Q: The target is an ABM domain-containing protein from Actinomycetes: MRYLAQAIHYPKPEHRDDLIAAMGRMRAASAAVDGLEEIGGFEDADAGRLVAISVWSSLEAFQAGMAQLGAAIADVPFDEWERQKGSMQVFPQVA

The starting antibody Fv is: VH: QVQLVQSGAEVKKPGASVKVSCKASGYNVEYYLINWMRQAPGQGLEWMGWIDFDDGETTYADKFQGRVTFTLDTSISTAYMELSRLRSDDTAVYYCARNQNWYLPGVLPYWGQGTLVTVSS VL: DVVMTQSPLSLPVTLGQPASISCRSSQSLSRYGSPAYLHWYLQKPGQSPQLLIYLVSNRASGVPDRFSGSGSGTDFTLKISRVEAEDVGVYYCMQALTLPYTFGQGTKLEIK

Backbone model:
């Protein structure tokens, strides 16, 4: 059963490019991640937020892969770079 | 500077309870978990569980389920660990620790100074 | 619970010489080809534990490059290429794949 993971980030204006660069490092690391089927970072410019999505072959693949991707951004101080806390949600595929 | 400052040493009798505090500073607490560990004298480390500063959700190691309670006072950025029905083998240094970030909940780069709890008759 | 077994439990070393600490888990700490959920901590005398290595081989901030980690599956190794006086203390491996998180028994490194 495939899963969609959605992460939403609210960068401070001065840290928007820093967070985009971190998303780029996660995407670069994704080439070595088993069970990761798609990954992309998107911008909702009107709301000043960044949206990362990834699609996983299973929940276990997601859990294992997130730590692997997380190593690429271990140094990111989300609480310093964001104007408010983001979110992460994981949804099973139904269609 | 990320800092976790714990309350001072406690001496307790068997059957009592103890409540250890862990005050966080230098970061936005709602982004992180607080893990609790203990270390009996001359022994290794033992993970007790965590609390999520965002919503107060707790996870306890089965060994401590029913005897340990984690709570928060978000107004002063402080986490608490309360251990009840104390026994002499609960004598240990108790540590709080913060995780790296939300992708790495089990990576613990910041630790409090520890709180010695002595349980003796 | 996942049992973490360290060897040796006591490790006397001569200053400037290499040291190696083994950690074995009762279950694989990797899934889907991920890095294993295996971390190393050092507890210096009278101090709290400090993170050295996370996810097998990544050095934590400020950790000297004489520390390195390796391994996969159930077998992991921490190496110190040249032991210094400040490296004295107890080394713990920790698994963080499944709850409850568990530590090895510790390896006490001493200068002989």
């Amino acid at each position: 059963m495939r899963y969609l993971a959605q992460a939403i980030h609210y960068p401070k204006p001065e840290h928007r490019d820093d967070l985009i660069a971190a998303m780029g490092r996660m995407r670069a690391a994704s080439a070595a991640v088993d069970g990761l089927e798609e990954i992309g970072g998107f911008e909702d410019a009107d709301a000043g937020r960044l949206v990362a999505i990834s699609v996983w072959s299973s929940l276990e693949a997601f859990q294992a892969g997130m730590a692997q991707l997380g190593a690429a951004i271990a140094d990111v101080p989300f609480d310093e770079w964001e104007r408010q806390k983001g979110s992460m949600q994981v949804f099973p595929q139904v269609a | 500077q990320v800092q976790l400052v714990q309350s001072g040493a406690e001496v307790k009798k068997p059957g009592a309870s103890v409540k250890v505090s862990c005050k966080a500073s230098g970061y936005n607490v709602e982004y992180y978990l607080i893990n609790w560990m203990r270390q009996a004298p001359g022994q290794g480390l033992e993970w007790m569980g965590w609390i999520d500063f965002d919503d107060g959700e707790t996870t306890y190691a089965d060994k401590f389920q029913g005897r340990v309670t984690f709570t928060l006072d978000t107004s002063i950025s402080t986490a608490y660990m309360e251990l009840s029905r104390l026994r002499s083998d609960d004598t240990a240094v108790y540590y709080c620790a913060r995780n790296q970030n939300w992708y790495l909940p089990g990576v613990l780069p910041y630790w409090g100074q520890g709180t010695l709890v002595t349980v003796s008759s | 619970d996942v049992v973490m077994t360290q060897s040796p439990l006591s490790l006397p070393v001569t200053l400037g010489q290499p040291a190696s600490i083994s950690c074995r888990s009762s279950q694989s700490l990797s899934r889907y080809g991920s890095p294993a959920y295996l971390h190393w901590y050092l507890q210096k005398p009278g101090q709290s534990p400090q993170l050295l290595i996370y996810l097998v081989s990544n050095r934590a901030s400020g950790v000297p490059d004489r520390f390195s980690g390796s391994g996969s599956g159930t077998d992991f190794t921490l190496k110190i290429s040249r032991v210094e006086a400040e490296d004295v203390g107890v080394y713990y491996c920790m698994q963080a794949l499944t709850l409850p998180y568990t530590f090895g028994q510790g390896t006490k490194l001493e200068i002989k």

A: Every structure and binding effect discussed here is computed, not measured.

Q: With the heavy chain (HC), light chain (LC) and target each numbered sequentially, what does HC G106T do?

A: HC G106, in CDR-H3, has no lasting contact with the target. The swap is predicted to stabilize the complex, so this variant becomes the reference on which the next is built. Threonine makes no lasting contact either, suggesting an indirect effect through loop shape. HC Y103 gains a hydrogen bond to target H9 while leaving G70, HC Q100 settles against target A74, and LC Y54 meets target A71.

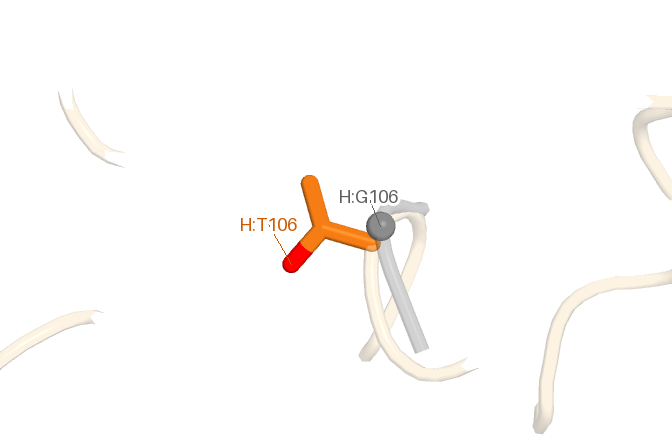
HC G106T, with the old residue gray and the new orange; target residues, blue in close-ups, are too distant to appear. The close-ups each come from a single predicted structure, whose polar contacts are dashed; the text goes by what most predictions agree on, which may be fewer bonds.

Q: What about HC Y31S/LC R31Y?

A: HC Y31, in CDR-H1, lies against target F78, D79, E82 and K85, hydrogen-bonding to E82 and the Q84 and K85 backbone. LC R31, in CDR-L1, grazes target E60 and A64. Predicted binding is greatly reduced. The new LC tyrosine rests against E60 and A64, but the serine keeps only target D79. Losing the HC tyrosine's network is the likely cause, though the swaps are not separated.

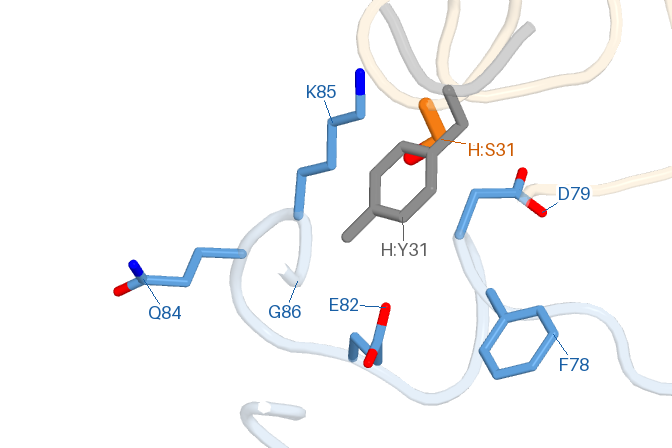
HC Y31S with target F78, D79, E82 and K85.

Q: And LC Y54I?

A: This framework tyrosine sits against target A71. Predicted affinity is lower with isoleucine, which only brushes target A74 and probably lacks the ring's reach.

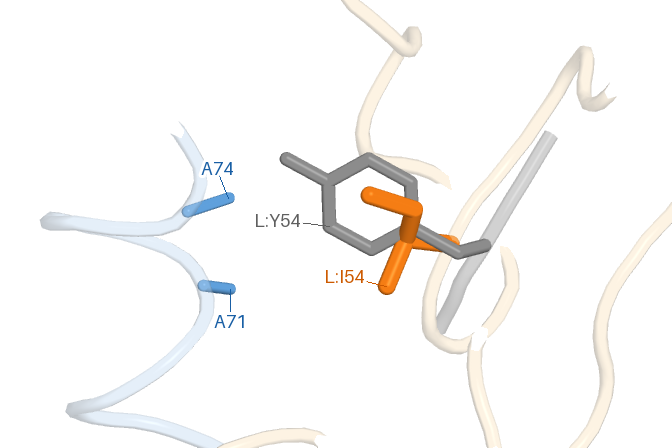
LC Y54I with target A71 and A74.

Q: How does HC N101Y fare?

A: HC N101, in CDR-H3, hydrogen-bonds to the target's I73 backbone and contacts F78. The swap is predicted to destabilize the complex severely. Tyrosine touches target H9 and F78 and bonds to E82 and the G86 backbone, but HC Q100, W102 and Y103 all lose contacts. Its bulk seems to displace its neighbors.

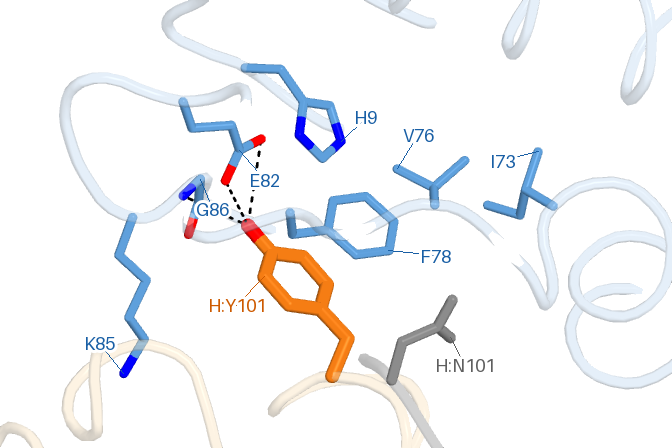
HC N101Y with target H9, I73, F78, E82 and G86.

Q: What happens with LC Y37A?

A: LC Y37, in CDR-L1, leans on target A64 and A67 and hydrogen-bonds to the Q63 backbone. Alanine is expected to enhance affinity and enters the reference. It has no steady contact itself, while LC R31 gains target A64 and HC W102 loses target M88. These contacts do not explain the gain.

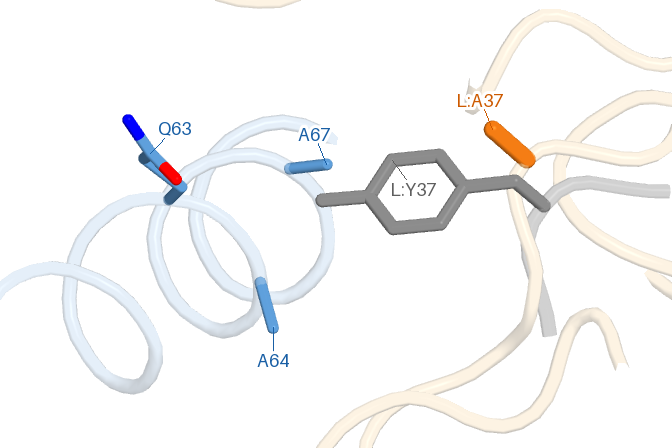
LC Y37A with target Q63, A64 and A67.

Q: What does HC Y31K do?

A: The tyrosine still holds the target stretch from F78 to K85. Predicted affinity is far lower. Lysine bonds to the target's D79 and E82 backbone but misses F78, and HC N28 and E30 lose their backbone hydrogen bonds. A flexible chain apparently cannot replace the ring here.

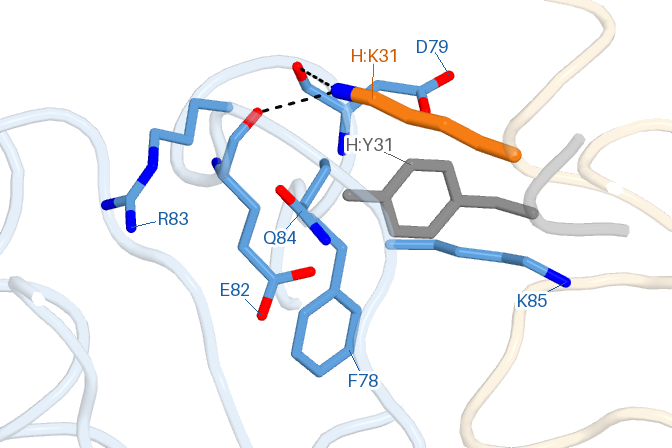
HC Y31K with target F78, D79, E82 and K85.

Q: And HC W102M/LC P35S?

A: HC W102, in CDR-H3, touches target H9, G86 and S87, and LC P35, in CDR-L1, touches target Q68. Predicted binding is improved, and both swaps join the reference. Methionine fits against target H9 and M88, while serine skims A64 and Q68. A pliable hydrophobic chain may suit these target strands, but neither swap can be credited alone.

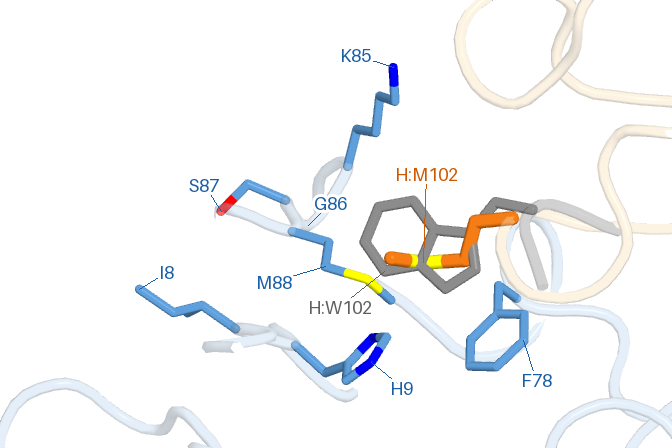
HC W102M with target H9, G86, S87 and M88.

Q: What about LC R31S?

A: The arginine rests against target E60. Predicted binding is essentially unchanged, so the reference stays. Serine hardly reaches E60, which suggests that this contact contributes little.

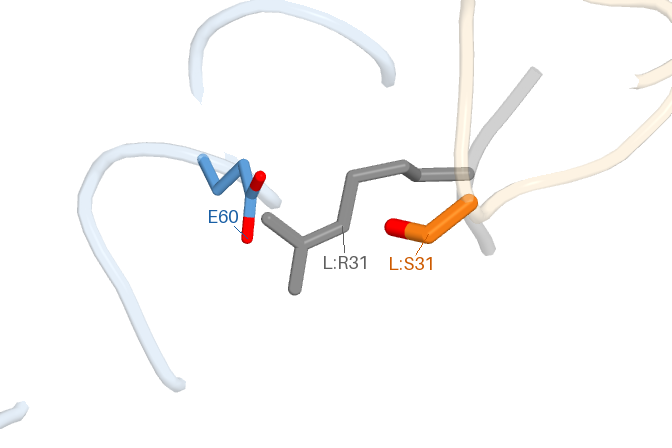
LC R31S with target E60.

Q: How about LC G33S?

A: This CDR-L1 glycine just grazes target D34. Predicted affinity is about the same, and the swap is not kept. Serine brushes target Q68, and LC Y32 loses its hydrogen bond to target S58, so this edge seems tolerant of small rearrangements.

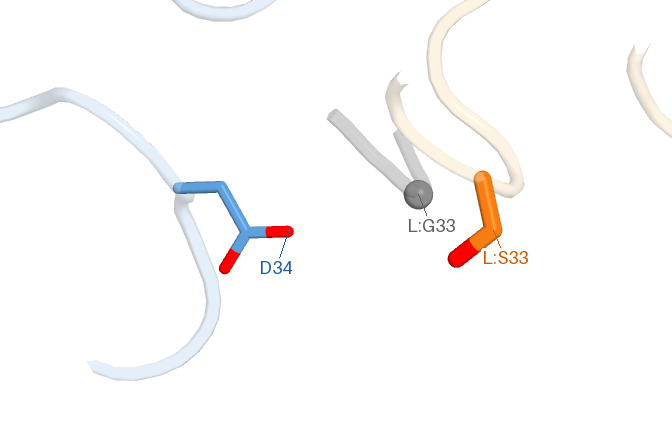
LC G33S with target D34.

Q: What comes of HC Y31G/LC L55I?

A: HC Y31 has its network around target E82, and LC L55, in CDR-L2, contacts target A67. The pair is expected to reduce affinity sharply. Isoleucine retains A67, whereas glycine has only a faint contact with target K85. The missing tyrosine is again the likelier cause.

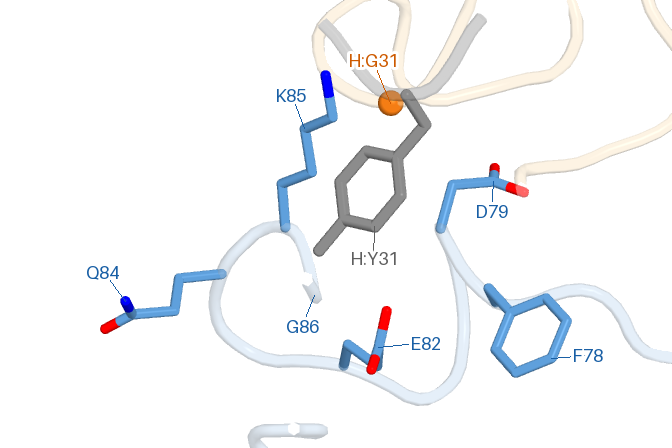
HC Y31G with target F78, D79, E82 and K85.

Q: What does HC N101Y do now that HC M102 is its neighbor?

A: Here the asparagine bonds to the backbone of target I73 and V76 and touches F78. Predicted binding is again greatly reduced. Tyrosine keeps only F78, and HC M102 loses target H9. In both settings, a small side chain that bonds to the target backbone appears to fit better.

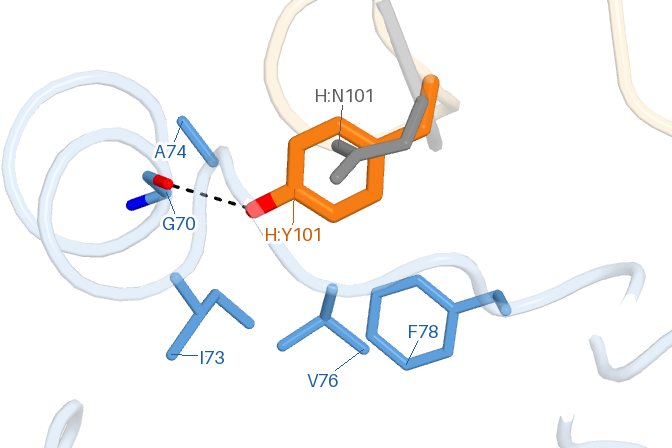
HC N101Y with target I73, V76 and F78.

Q: And HC E30S/LC S35K?

A: HC E30, in CDR-H1, bonds through its backbone to target K85, and LC S35 lightly touches target A64 and Q68. Predicted affinity scarcely moves, and the reference stands. The new serine preserves the backbone bond, while lysine lies against Q68 with no evident benefit.

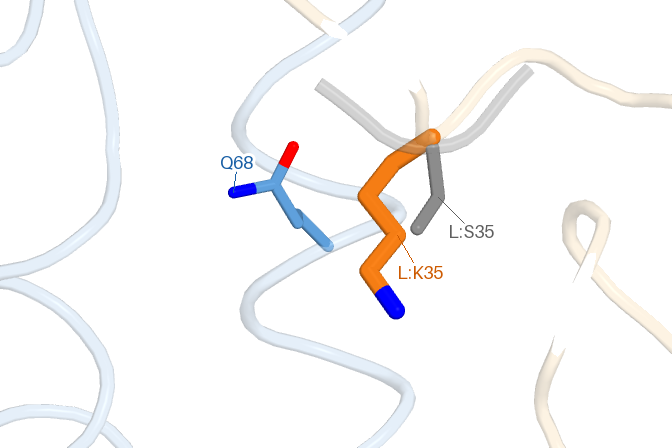
LC S35K with target Q68.

Q: What about HC D54E/L104N?

A: HC D54, in CDR-H2, forms a salt bridge with target K85, and HC L104, in CDR-H3, covers target G70 and A74. This variant is predicted to destabilize the complex strongly. Glutamate keeps the bridge. Asparagine bonds to the G70 backbone but leaves A74, to which HC Q100 also loses its hydrogen bond. A polar group may suit this nonpolar patch poorly, though either swap could contribute.

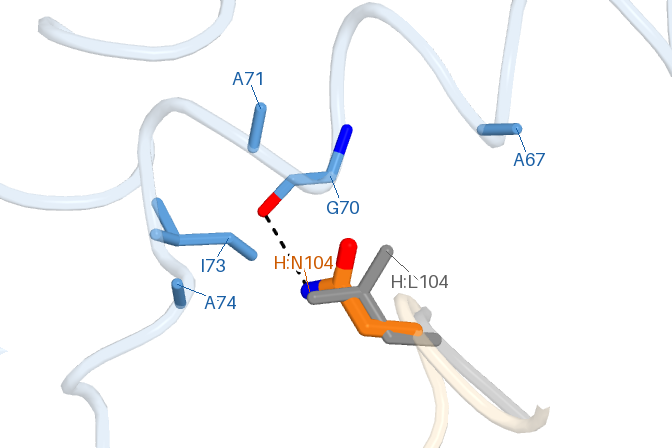
HC L104N with target G70 and A74.

Q: How does HC E30S/M102E turn out?

A: HC E30 has its backbone bond to target K85, and HC M102 contacts target H9 and M88. Predicted binding is about level, so neither swap is adopted. Serine keeps the bond, and glutamate touches target F78 and M88, close to the like charge of E82. HC position 102 thus seems not to require a hydrophobic residue.

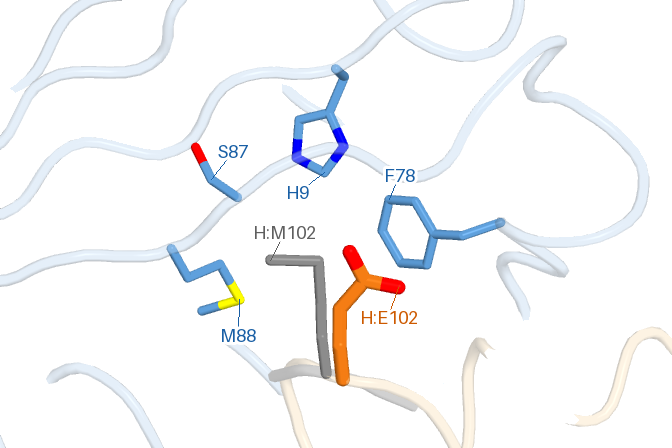
HC M102E with target H9, F78 and M88.

Q: What happens with HC Y32L?

A: This CDR-H1 tyrosine sits against target D79 and hydrogen-bonds to it. Predicted affinity is much lower. Leucine has no lasting contact, and although HC Y27 now reaches D79, HC N28, Y31 and N101 lose interactions. The tyrosine probably helps align the surrounding interface.

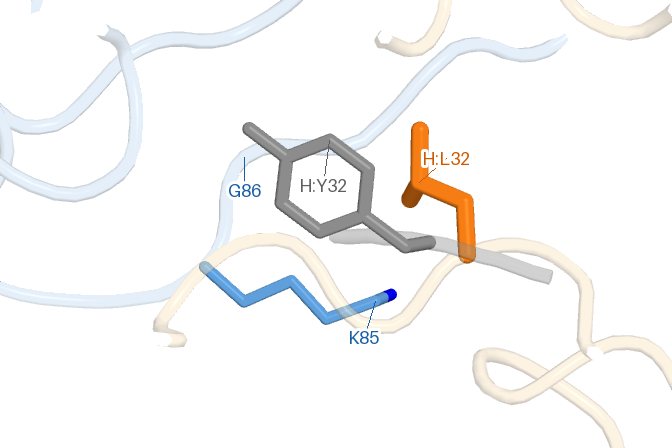
HC Y32L, with the old binder overlaid on the new pose, beside target K85 and G86.

Q: And HC Y31K on the current reference?

A: The tyrosine still touches target F78, D79, E82 and K85. Lysine is once more expected to reduce affinity greatly. It forms a salt bridge with E82 and bonds to the F78 backbone, yet pairing charges apparently cannot make up for the tyrosine's fit and hydrogen bonds.

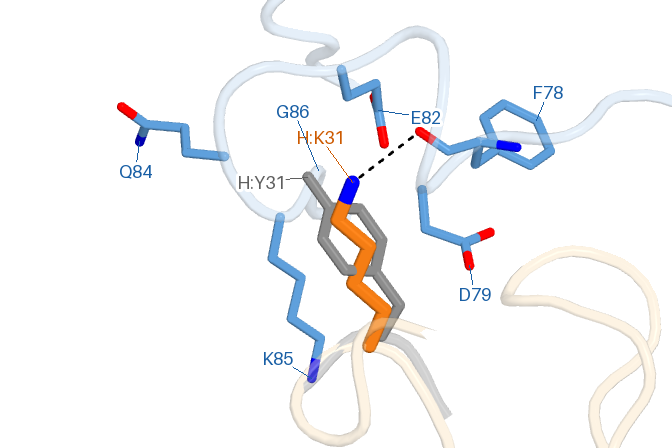
HC Y31K with target F78, D79, E82 and K85.

Q: What does HC E30S do alone?

A: The glutamate's link to target K85 runs through its own backbone. Predicted binding is effectively unchanged, and the reference is retained. Serine makes the same bond, which likely explains why the side chain matters little.

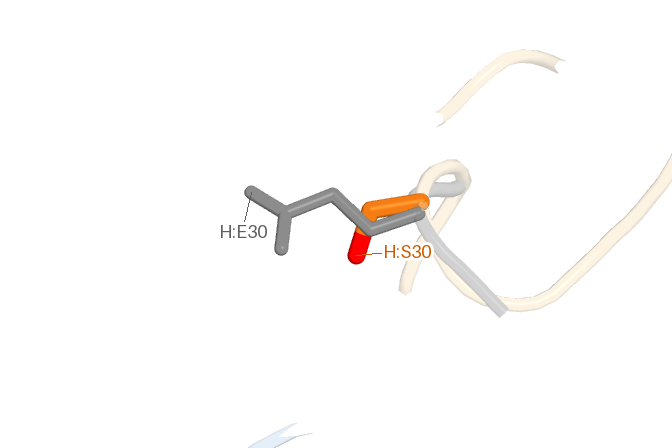
HC E30S, with no target residue near enough to be drawn.

Q: What about HC Y32Q?

A: The tyrosine contacts and hydrogen-bonds to target D79. The swap is predicted to destabilize the complex greatly. Glutamine finds no steady partner, HC N28 and E30 lose their backbone bonds, and HC Y31 leaves target F78. Since neither leucine nor glutamine substitutes, the position seems to need both the ring's reach and its hydroxyl.

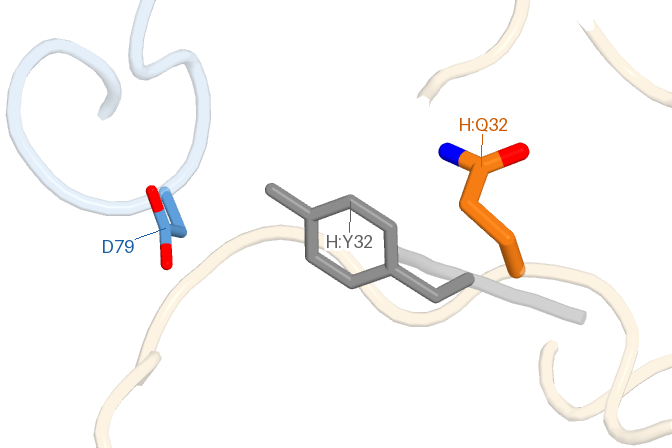
HC Y32Q with target D79.

Q: Which design is best overall?

A: It carries HC G106T/W102M and LC P35S/Y37A, and its predicted affinity is far higher than at the start, with a confidently modelled interface. Its sequence is: VH: QVQLVQSGAEVKKPGASVKVSCKASGYNVEYYLINWMRQAPGQGLEWMGWIDFDDGETTYADKFQGRVTFTLDTSISTAYMELSRLRSDDTAVYYCARNQNMYLPTVLPYWGQGTLVTVSS VL: DVVMTQSPLSLPVTLGQPASISCRSSQSLSRYGSSAALHWYLQKPGQSPQLLIYLVSNRASGVPDRFSGSGSGTDFTLKISRVEAEDVGVYYCMQALTLPYTFGQGTKLEIK

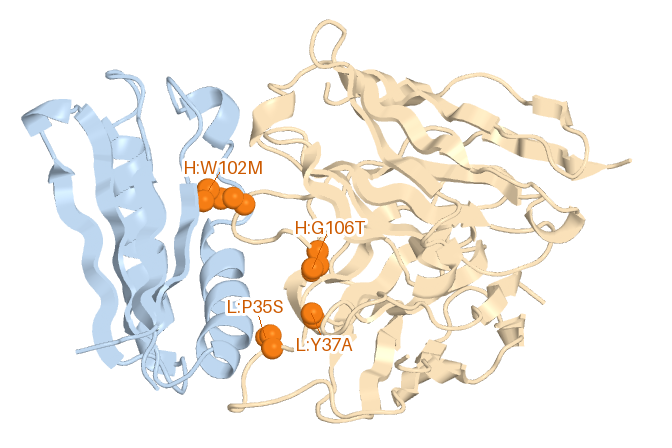
The final complex, with the target pale blue, the binder pale orange and side chains that differ from the start as orange spheres.

Q: What does this target want from a binder?

A: The predictions favor tyrosines at HC 31 and 32, combining ring contacts with hydrogen bonds to target E82 and D79. They also favor a small polar asparagine at HC 101 for the target's I73 and V76 backbone, and tyrosine at LC 54 against target A71. HC D54, paired with target K85, and hydrophobic HC L104, over target G70 and A74, look worth keeping, though they are only changed together. HC Y103 nestles among target H9, M26, M66, I73, F78 and M88 and appears central, but is never varied.

Threonine at HC 106 and alanine at LC 37 improve predicted binding without steady contacts of their own, while HC 30 and 102 and LC 31, 33 and 35 allow some variety. The predictions argue against replacing HC Y31 or Y32, crowding HC 101 with a ring, or, less certainly, making HC 104 polar, even when a swap offers a new hydrogen bond or salt bridge.